Student: The target is the chemotaxis protein CheW from an unclassified Caulobacter.

Target sequence: MTLADIHVLVRINDGEAALPRQDIAEILPLARLDRPPTAPRALAGFLNLGGVPLPVLRLGVLLGGAVPETDDLYSHIVRLKPSEDRPSVGLLVERVLDAAVTPSAAEPASPDESLNGVIAATLTINGRFVPGLDAQRLLLAEETARLAEMTTAMAERLAEWSAA

Starting binder: MEEIKSLKDLFKYFEEIGAEFISEEKKSENHTIRKYKFALEFLSEVLENTRTPRQYVDDEGGIYYISKLKITFDEDSFIATLHIEKKEN

Predicted complex (target, then binder):
């Protein structure tokens, strides 16, 4: 077993998905989020991390699900590492299930099953098929650029209200 | 395992799952940061036992809560960073 095989299982859309360890910076509990009124469906809001807003996206919506009617107190945010093309973002999930899952098998996702590359592989974990996600493909380049603009605007707005 | 009602119970829980105590730093009289290293298989259980709004009562009736929690990877383990604060009357 190598560290590259470690995944964190999460519950979303009445199912499970797996995030590779290498994409994960930290796991945080759900906290109060500041949601601008014009935010897209996938944006749950912004988490204030020491004065710096972190955009928090609903993973279930990114995978094609509906916005849940209520947020569960047991929900968690999986903060992703930044990459060359994407700043750090948080993923709101219904549950974090397990972190020490080593898939018994992994098959690359076919183009038809990959949801535009978001699903990198189909993993077999404890006899179940679980989509393995590619964090780099969760957003299109245009969506990433828009999210960065919204994050900057939120940071400027927060700074204006804190100025005397 | 017993129900976790106090900080002592919580620390015993970490001991029982084989977690390694790393450090404790008192930021103030009412705010302590405590760190544990624990095995990957206990992630969901640790999250359940440390989630807000869970409260912990000491023998003198003081009420504590975890005001901030952070879970990070450390090679083949997790580190839990617990911000434990005393609730003011």
């Amino acid at each position: 077993m190598t560290l590259a095989d470690i995944h964190v299982l999460v519950r979303i859309n009445d199912g499970e998905a797996a995030l590779p360890r290498q994409d994960i910076a930290e796991i945080l509990p759900l906290a109060r989020l500041d949601r601008p009124p014009t935010a897209p469906r996938a944006l749950a809001g912004f988490l204030n991390l020491g004065g710096v807003p972190l955009p928090v996206l609903r993973l279930g919506v990114l995978l094609g699900g509906a916005v849940p009617e209520t947020d569960d107190l047991y929900s968690h945010i999986v903060r992703l590492k930044p990459s060359e093309d994407r700043p750090s973002v948080g993923l709101l999930v219904e549950r974090v299930l397990d972190a020490a899952v080593t898939p018994s098998a992994a098959e690359p996702a076919s183009p038809d099953e990959s949801l535009n590359g978001v699903i990198a592989a189909t993993l077999t974990i404890n006899g179940r098929f679980v989509p393995g996600l590619d964090a780099q493909r969760l957003l299109l380049a245009e969506e990433t650029a828009r999210l960065a603009e919204m994050t900057t605007a939120m940071a400027e707005r927060l700074a204006e209200w804190s100025a005397a | 395992m017993e129900e976790i009602k106090s900080l002592k119970d919580l620390f015993k829980y970490f001991e029982e799952i084989g977690a390694e105590f790393i450090s404790e730093e008192k930021k103030s009289e009412n705010h302590t940061i405590r760190k544990y290293k624990f095995a990957l298989e206990f992630l969901s259980e640790v999250l359940e036992n440390t989630r807000t709004p869970r409260q912990y009562v000491d023998d003198e009736g003081g009420i504590y809560y975890i005001s901030k929690l952070k879970i990070t990877f450390d090679e083949d383990s997790f580190i839990a960073t617990l911000h434990i604060e005393k609730k003011e009357n």

Tutor: All structures here are modeled, so every effect on binding is a prediction rather than a measurement.

Student: The first trial is L69R. Binder Leu69, on strand 4, packs against target Pro29. Is the prediction a gain, a loss, or no real change in binding?

Tutor: A loss. Arginine hydrogen-bonds to target His76, but that apparently cannot replace the nonpolar contact with proline.

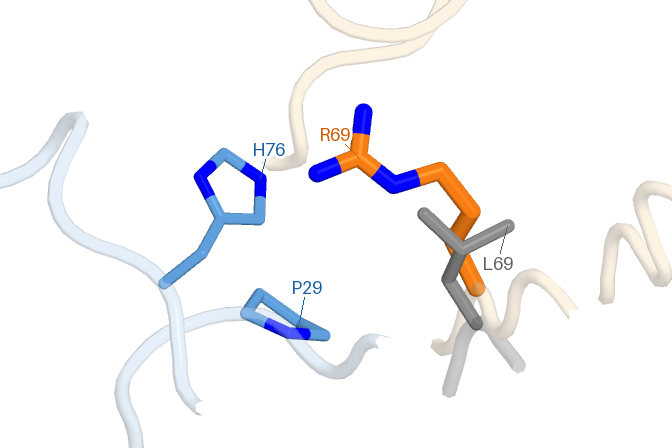
L69R near target Pro29 and His76, with the old side chain gray, the new one orange and target residues blue. In every panel, a dashed line is a polar contact in that particular model; the text follows the consensus of the predictions, so the two can differ.

Student: Leu47, on binder helix 2, touches target Ile27, His76 and Val96. Which way does L47R shift predicted affinity?

Tutor: Sharply downward. No reliable pose emerges, probably because this largely nonpolar patch accommodates a long, charged side chain poorly.

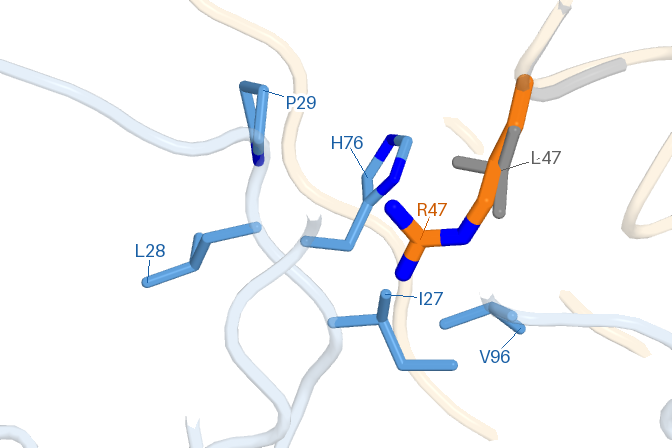
L47R laid onto the earlier pose, with target Ile27, Pro29, His76 and Val96.

Student: Binder Leu40 packs on target Ile6 and Ala99, while Glu41 grazes target Asp98 and Asp76 grazes target Leu3. Are L40F, E41K and D76R together expected to strengthen binding?

Tutor: No, they probably weaken it greatly. The binder's placement becomes uncertain. Added bulk or the charge reversals could be responsible, but this trial cannot separate them.

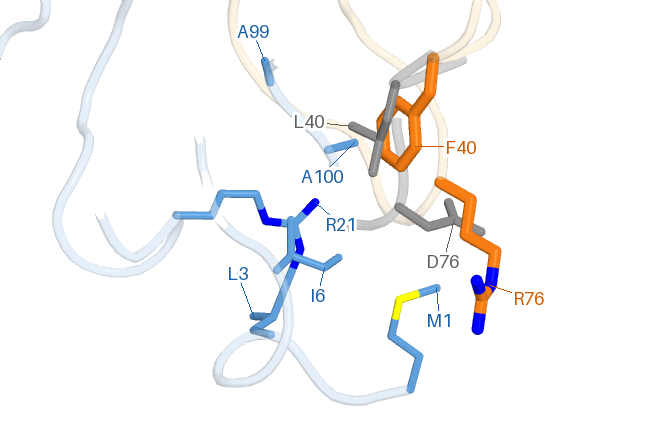
L40F and D76R around target Leu3, Ile6, Arg21 and Ala99.

Student: Say we make R51I, where the binder's loop arginine hydrogen-bonds to and packs against target Tyr74. What is predicted?

Tutor: A gain, making this the best design so far. Isoleucine packs against target Leu73 and Tyr74, suggesting that nonpolar contact here outweighs the hydrogen bond.

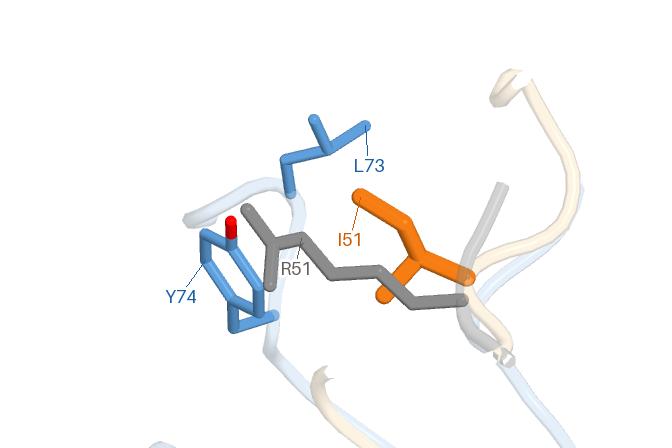
R51I beside target Leu73 and Tyr74.

Student: Leu43, on binder helix 2, touches target Ile27, Val96 and Asp98, with a backbone hydrogen bond to the last. Which way does L43I move predicted affinity?

Tutor: Upward, in the model, so we keep it. Ile43 retains the packing on Val96 and Asp98, and binder Leu40 reaches target Ala100. Yet the Ile27 contact and the hydrogen bonds from binder positions 43 and 44 to Asp98 disappear, so contacts alone don't explain the gain.

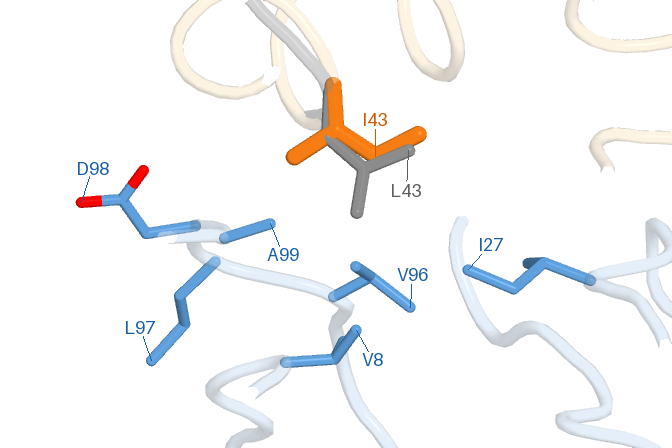
L43I among target Ile27, Val96 and Asp98.

Student: Phe78, on binder strand 5, rests against target Ala99. Is F78Y expected to strengthen binding?

Tutor: No, a large drop is predicted, with no dependable pose. The added hydroxyl may lack room or a polar partner.

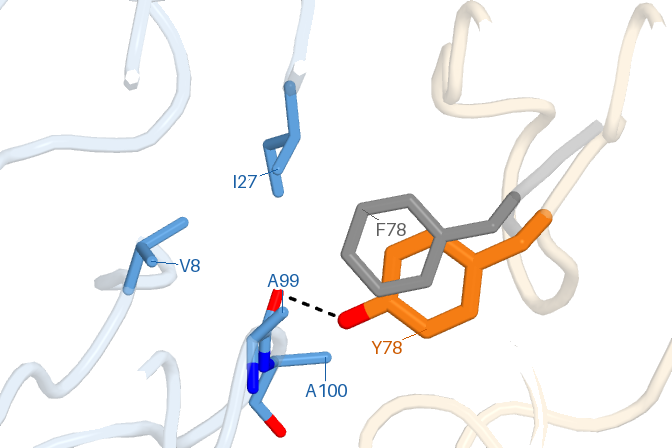
F78Y near target Val8, Ile27 and Ala99.

Student: Suppose we make P53A, at a binder loop proline that only brushes target Leu73. Gain, loss, or no real change?

Tutor: No real change is predicted, so it is set aside. Alanine makes no lasting target contact, and the proline probably contributed little.

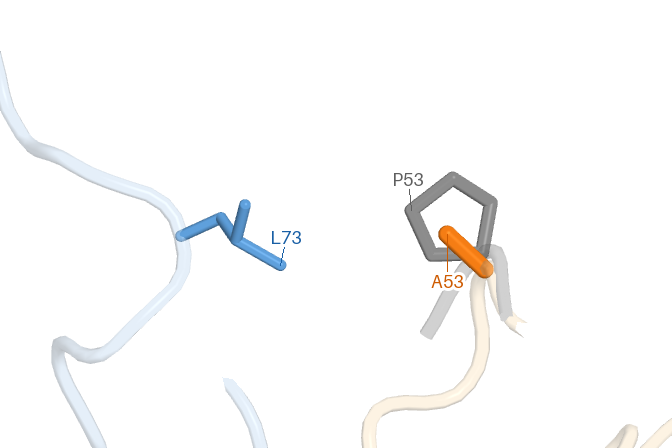
P53A near target Leu73.

Student: Binder Leu47 now packs on target His76 and Val96. Where does L47V send predicted affinity?

Tutor: Far downward. Valine touches target Ile27 and His76 but loses Val96, and binder Glu48 and Ile51 leave target Tyr74. A new salt bridge from binder Lys68 to target Glu26 doesn't compensate. Alongside the arginine result, this suggests the site needs both leucine's reach and its nonpolar character.

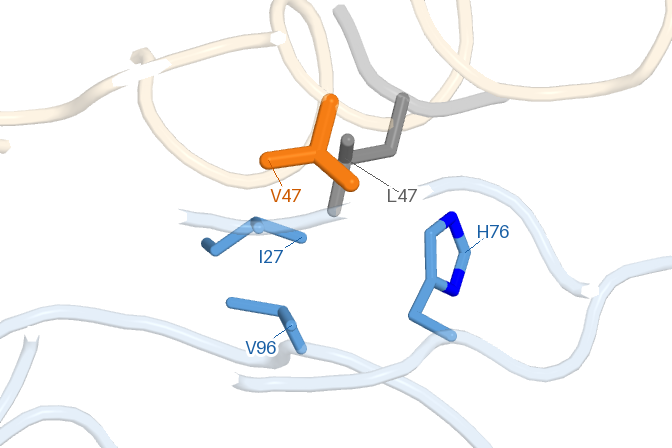
L47V with target Ile27, His76 and Val96.

Student: Binder Ile43 packs on target Val96 and Asp98, while Thr52 and Pro53 skim target Leu73. Are I43L, T52H and P53A predicted to strengthen binding?

Tutor: No, they probably weaken it. His52 finds no steady partner, Ala53 packs on target Leu73, and Leu43 regains target Ile27, while binder Leu40 loses target Ala100. Undoing the earlier gain at position 43 is a plausible cause, though it isn't isolated here.

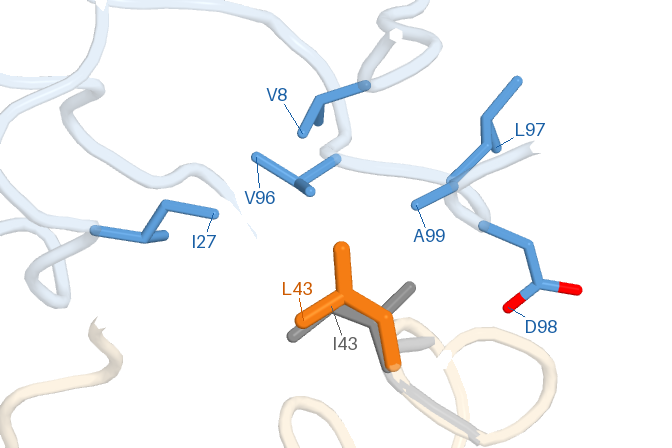
I43L among target Ile27, Val96 and Asp98.

Student: Phe73, on binder strand 4, contacts target Ile6, Val8, Arg21 and Ile24. Say we introduce F73I. What is the predicted effect?

Tutor: A large loss, and the model cannot place the binder confidently. Isoleucine is also hydrophobic, but probably cannot fill the space the broad ring occupies.

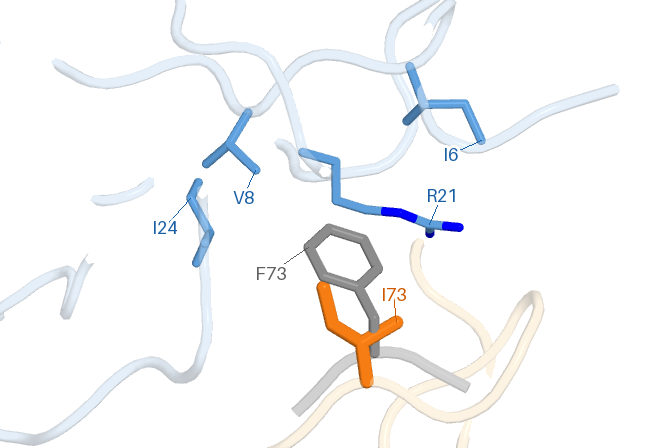
F73I amid target Ile6, Val8, Arg21 and Ile24.

Student: Binder Thr52 and Pro53 graze target Leu73, and Lys70 lightly touches target Glu26, Ile27 and Leu28. Which way do T52H, P53A and K70S shift predicted affinity?

Tutor: Neither direction; it is likely about unchanged, so they aren't kept. Ser70 hydrogen-bonds to target Glu26, while His52 and Ala53 make no stable contact. The new bond may simply replace lysine's loose attraction to the glutamate.

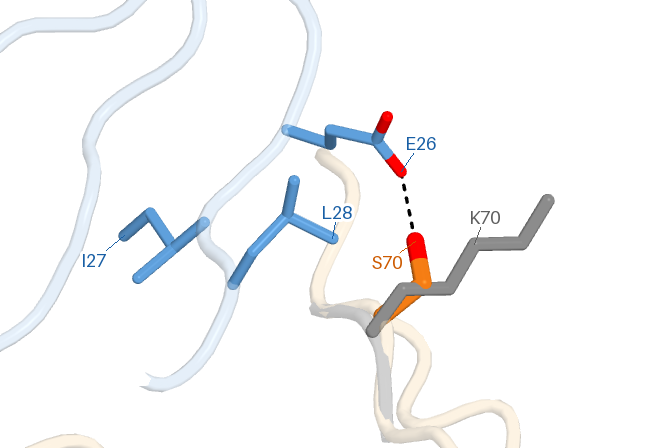
K70S beside target Glu26, Ile27 and Leu28.

Student: Now combine E45S with P53A and K70S. Binder Glu45, on helix 2, has no steady target contact, and the other two have those same light ones. Are these mutations predicted to strengthen binding?

Tutor: Yes, a gain is predicted, and all three carry into the best design so far. Ser70 again bonds to target Glu26, and binder Phe78 gains target Ile27, although binder Glu48 and Ile51 lose target Tyr74. Ser45 and Ala53 have no steady partners. E45S is the new ingredient, but it is never tested alone, and the contacts offer no clear explanation.

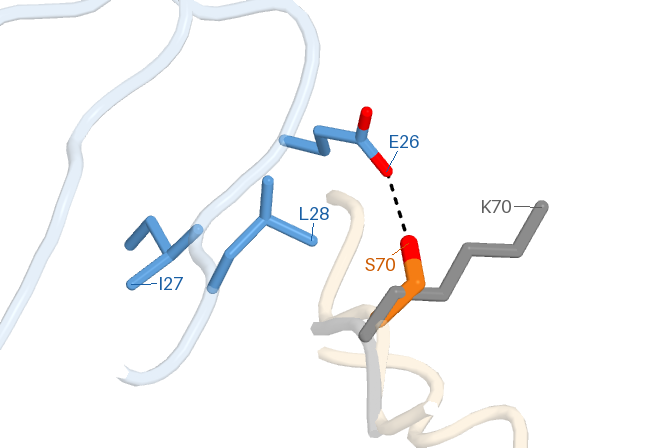
K70S with target Glu26, Ile27 and Leu28.

Student: Binder Leu40 packs on target Ile6, Ala99 and Ala100, Glu75 makes a backbone hydrogen bond with target Arg21, and Asp76 touches target Ile6. With L40F, E75H and D76H, gain, loss, or no real change?

Tutor: No real predicted change, so we leave them out. Phe40 keeps Ile6 and Ala99, and the histidines preserve their predecessors' contacts. A backbone bond can plausibly survive a side-chain swap. Phenylalanine seems tolerable at 40, which points toward the charge reversals in the earlier L40F combination.

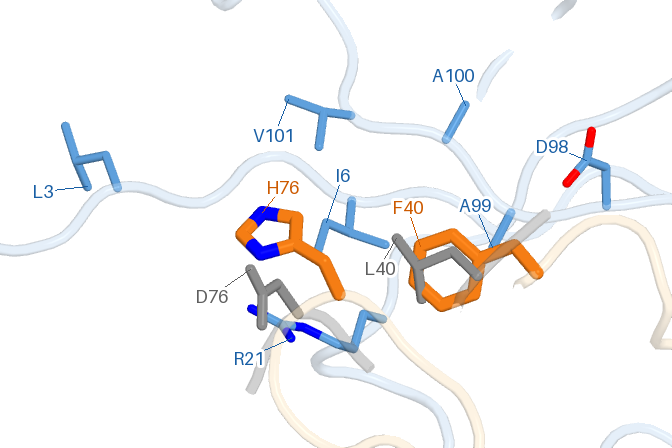
L40F and D76H around target Ile6, Arg21, Ala99 and Ala100.

Student: Binder Leu40 has those same partners, Glu41 brushes target Asp98 and Ala99, and Leu69 packs on target Pro29. How do L40I, E41L and L69F move predicted affinity?

Tutor: Steeply downward, and the binder shifts position. Ile40 holds only Ala99, Leu41 has no stable contact, and Phe69 just grazes target Leu28 and Pro29. Binder Ser70 also loses its bond to target Glu26. Shape seems to matter beyond hydrophobicity, though no single mutation can be blamed.

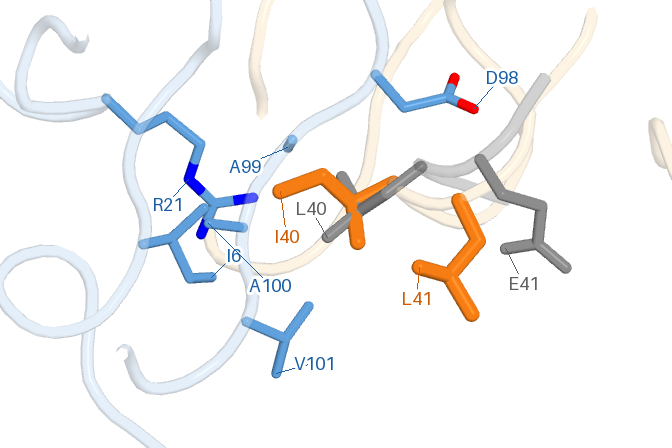
L40I and E41L near target Ile6, Asp98, Ala99 and Ala100.

Student: Ile71, on binder strand 4, packs against target Ile27, and their backbones hydrogen-bond. Is I71A expected to strengthen binding?

Tutor: No, it probably weakens it. The backbone bond survives, but the packing goes, and binder Phe73 and Phe78 lose contacts too. Isoleucine may support those neighboring rings.

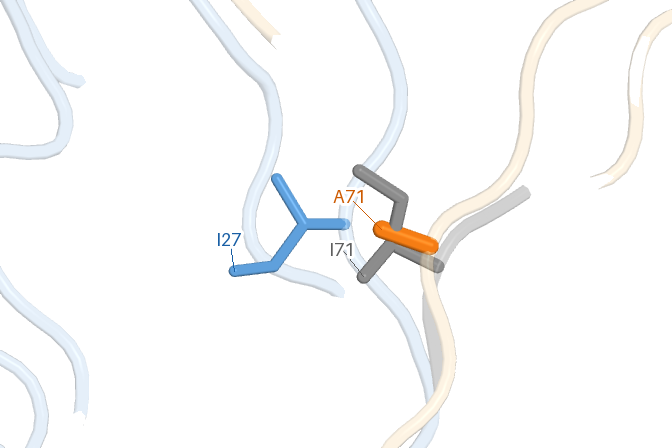
I71A opposite target Ile27.

Student: Which design comes out best overall?

Tutor: The one carrying L43I, E45S, R51I, P53A and K70S. It is predicted to bind far better than the start, with a confidently modeled interface.

Final binder: MEEIKSLKDLFKYFEEIGAEFISEEKKSENHTIRKYKFALEFISSVLENTITARQYVDDEGGIYYISKLSITFDEDSFIATLHIEKKEN

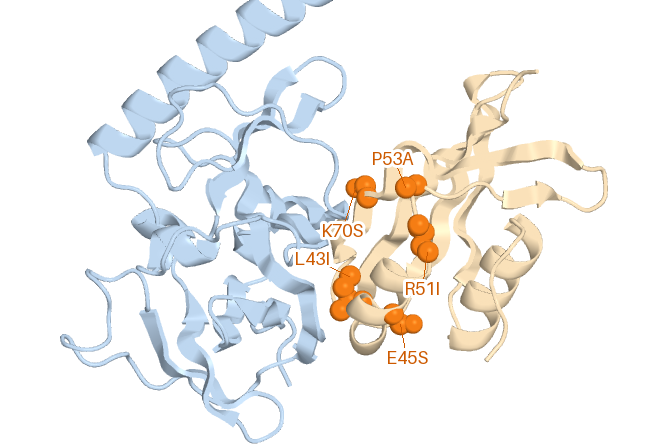
The final complex, with the target pale blue, the binder pale orange and side chains that differ from the start as orange spheres.

Student: So what does this target want from a binder?

Tutor: The predictions favor closely fitted nonpolar side chains against its strands. On binder helix 2, that means Leu47 against target Ile27, His76 and Val96, Ile43 against target Val96 and Asp98, and leucine or perhaps phenylalanine at 40, by target Ile6 and Ala99. Isoleucine is favored over arginine at binder position 51, although its contacts don't persist in the final model.

On binder strand 4, they favor Leu69 against target Pro29, Ile71 pairing with and packing on target Ile27, and the Phe73 ring against target Ile6, Val8, Arg21 and Ile24. Nearby, binder Phe78 covers target Ile27 and Ala99. Binder Ser70 can hydrogen-bond to target Glu26, though its own benefit is uncertain.

They argue against arginine at binder positions 47 and 69, smaller side chains at 47, 71 and 73, and a hydroxyl on the ring at 78.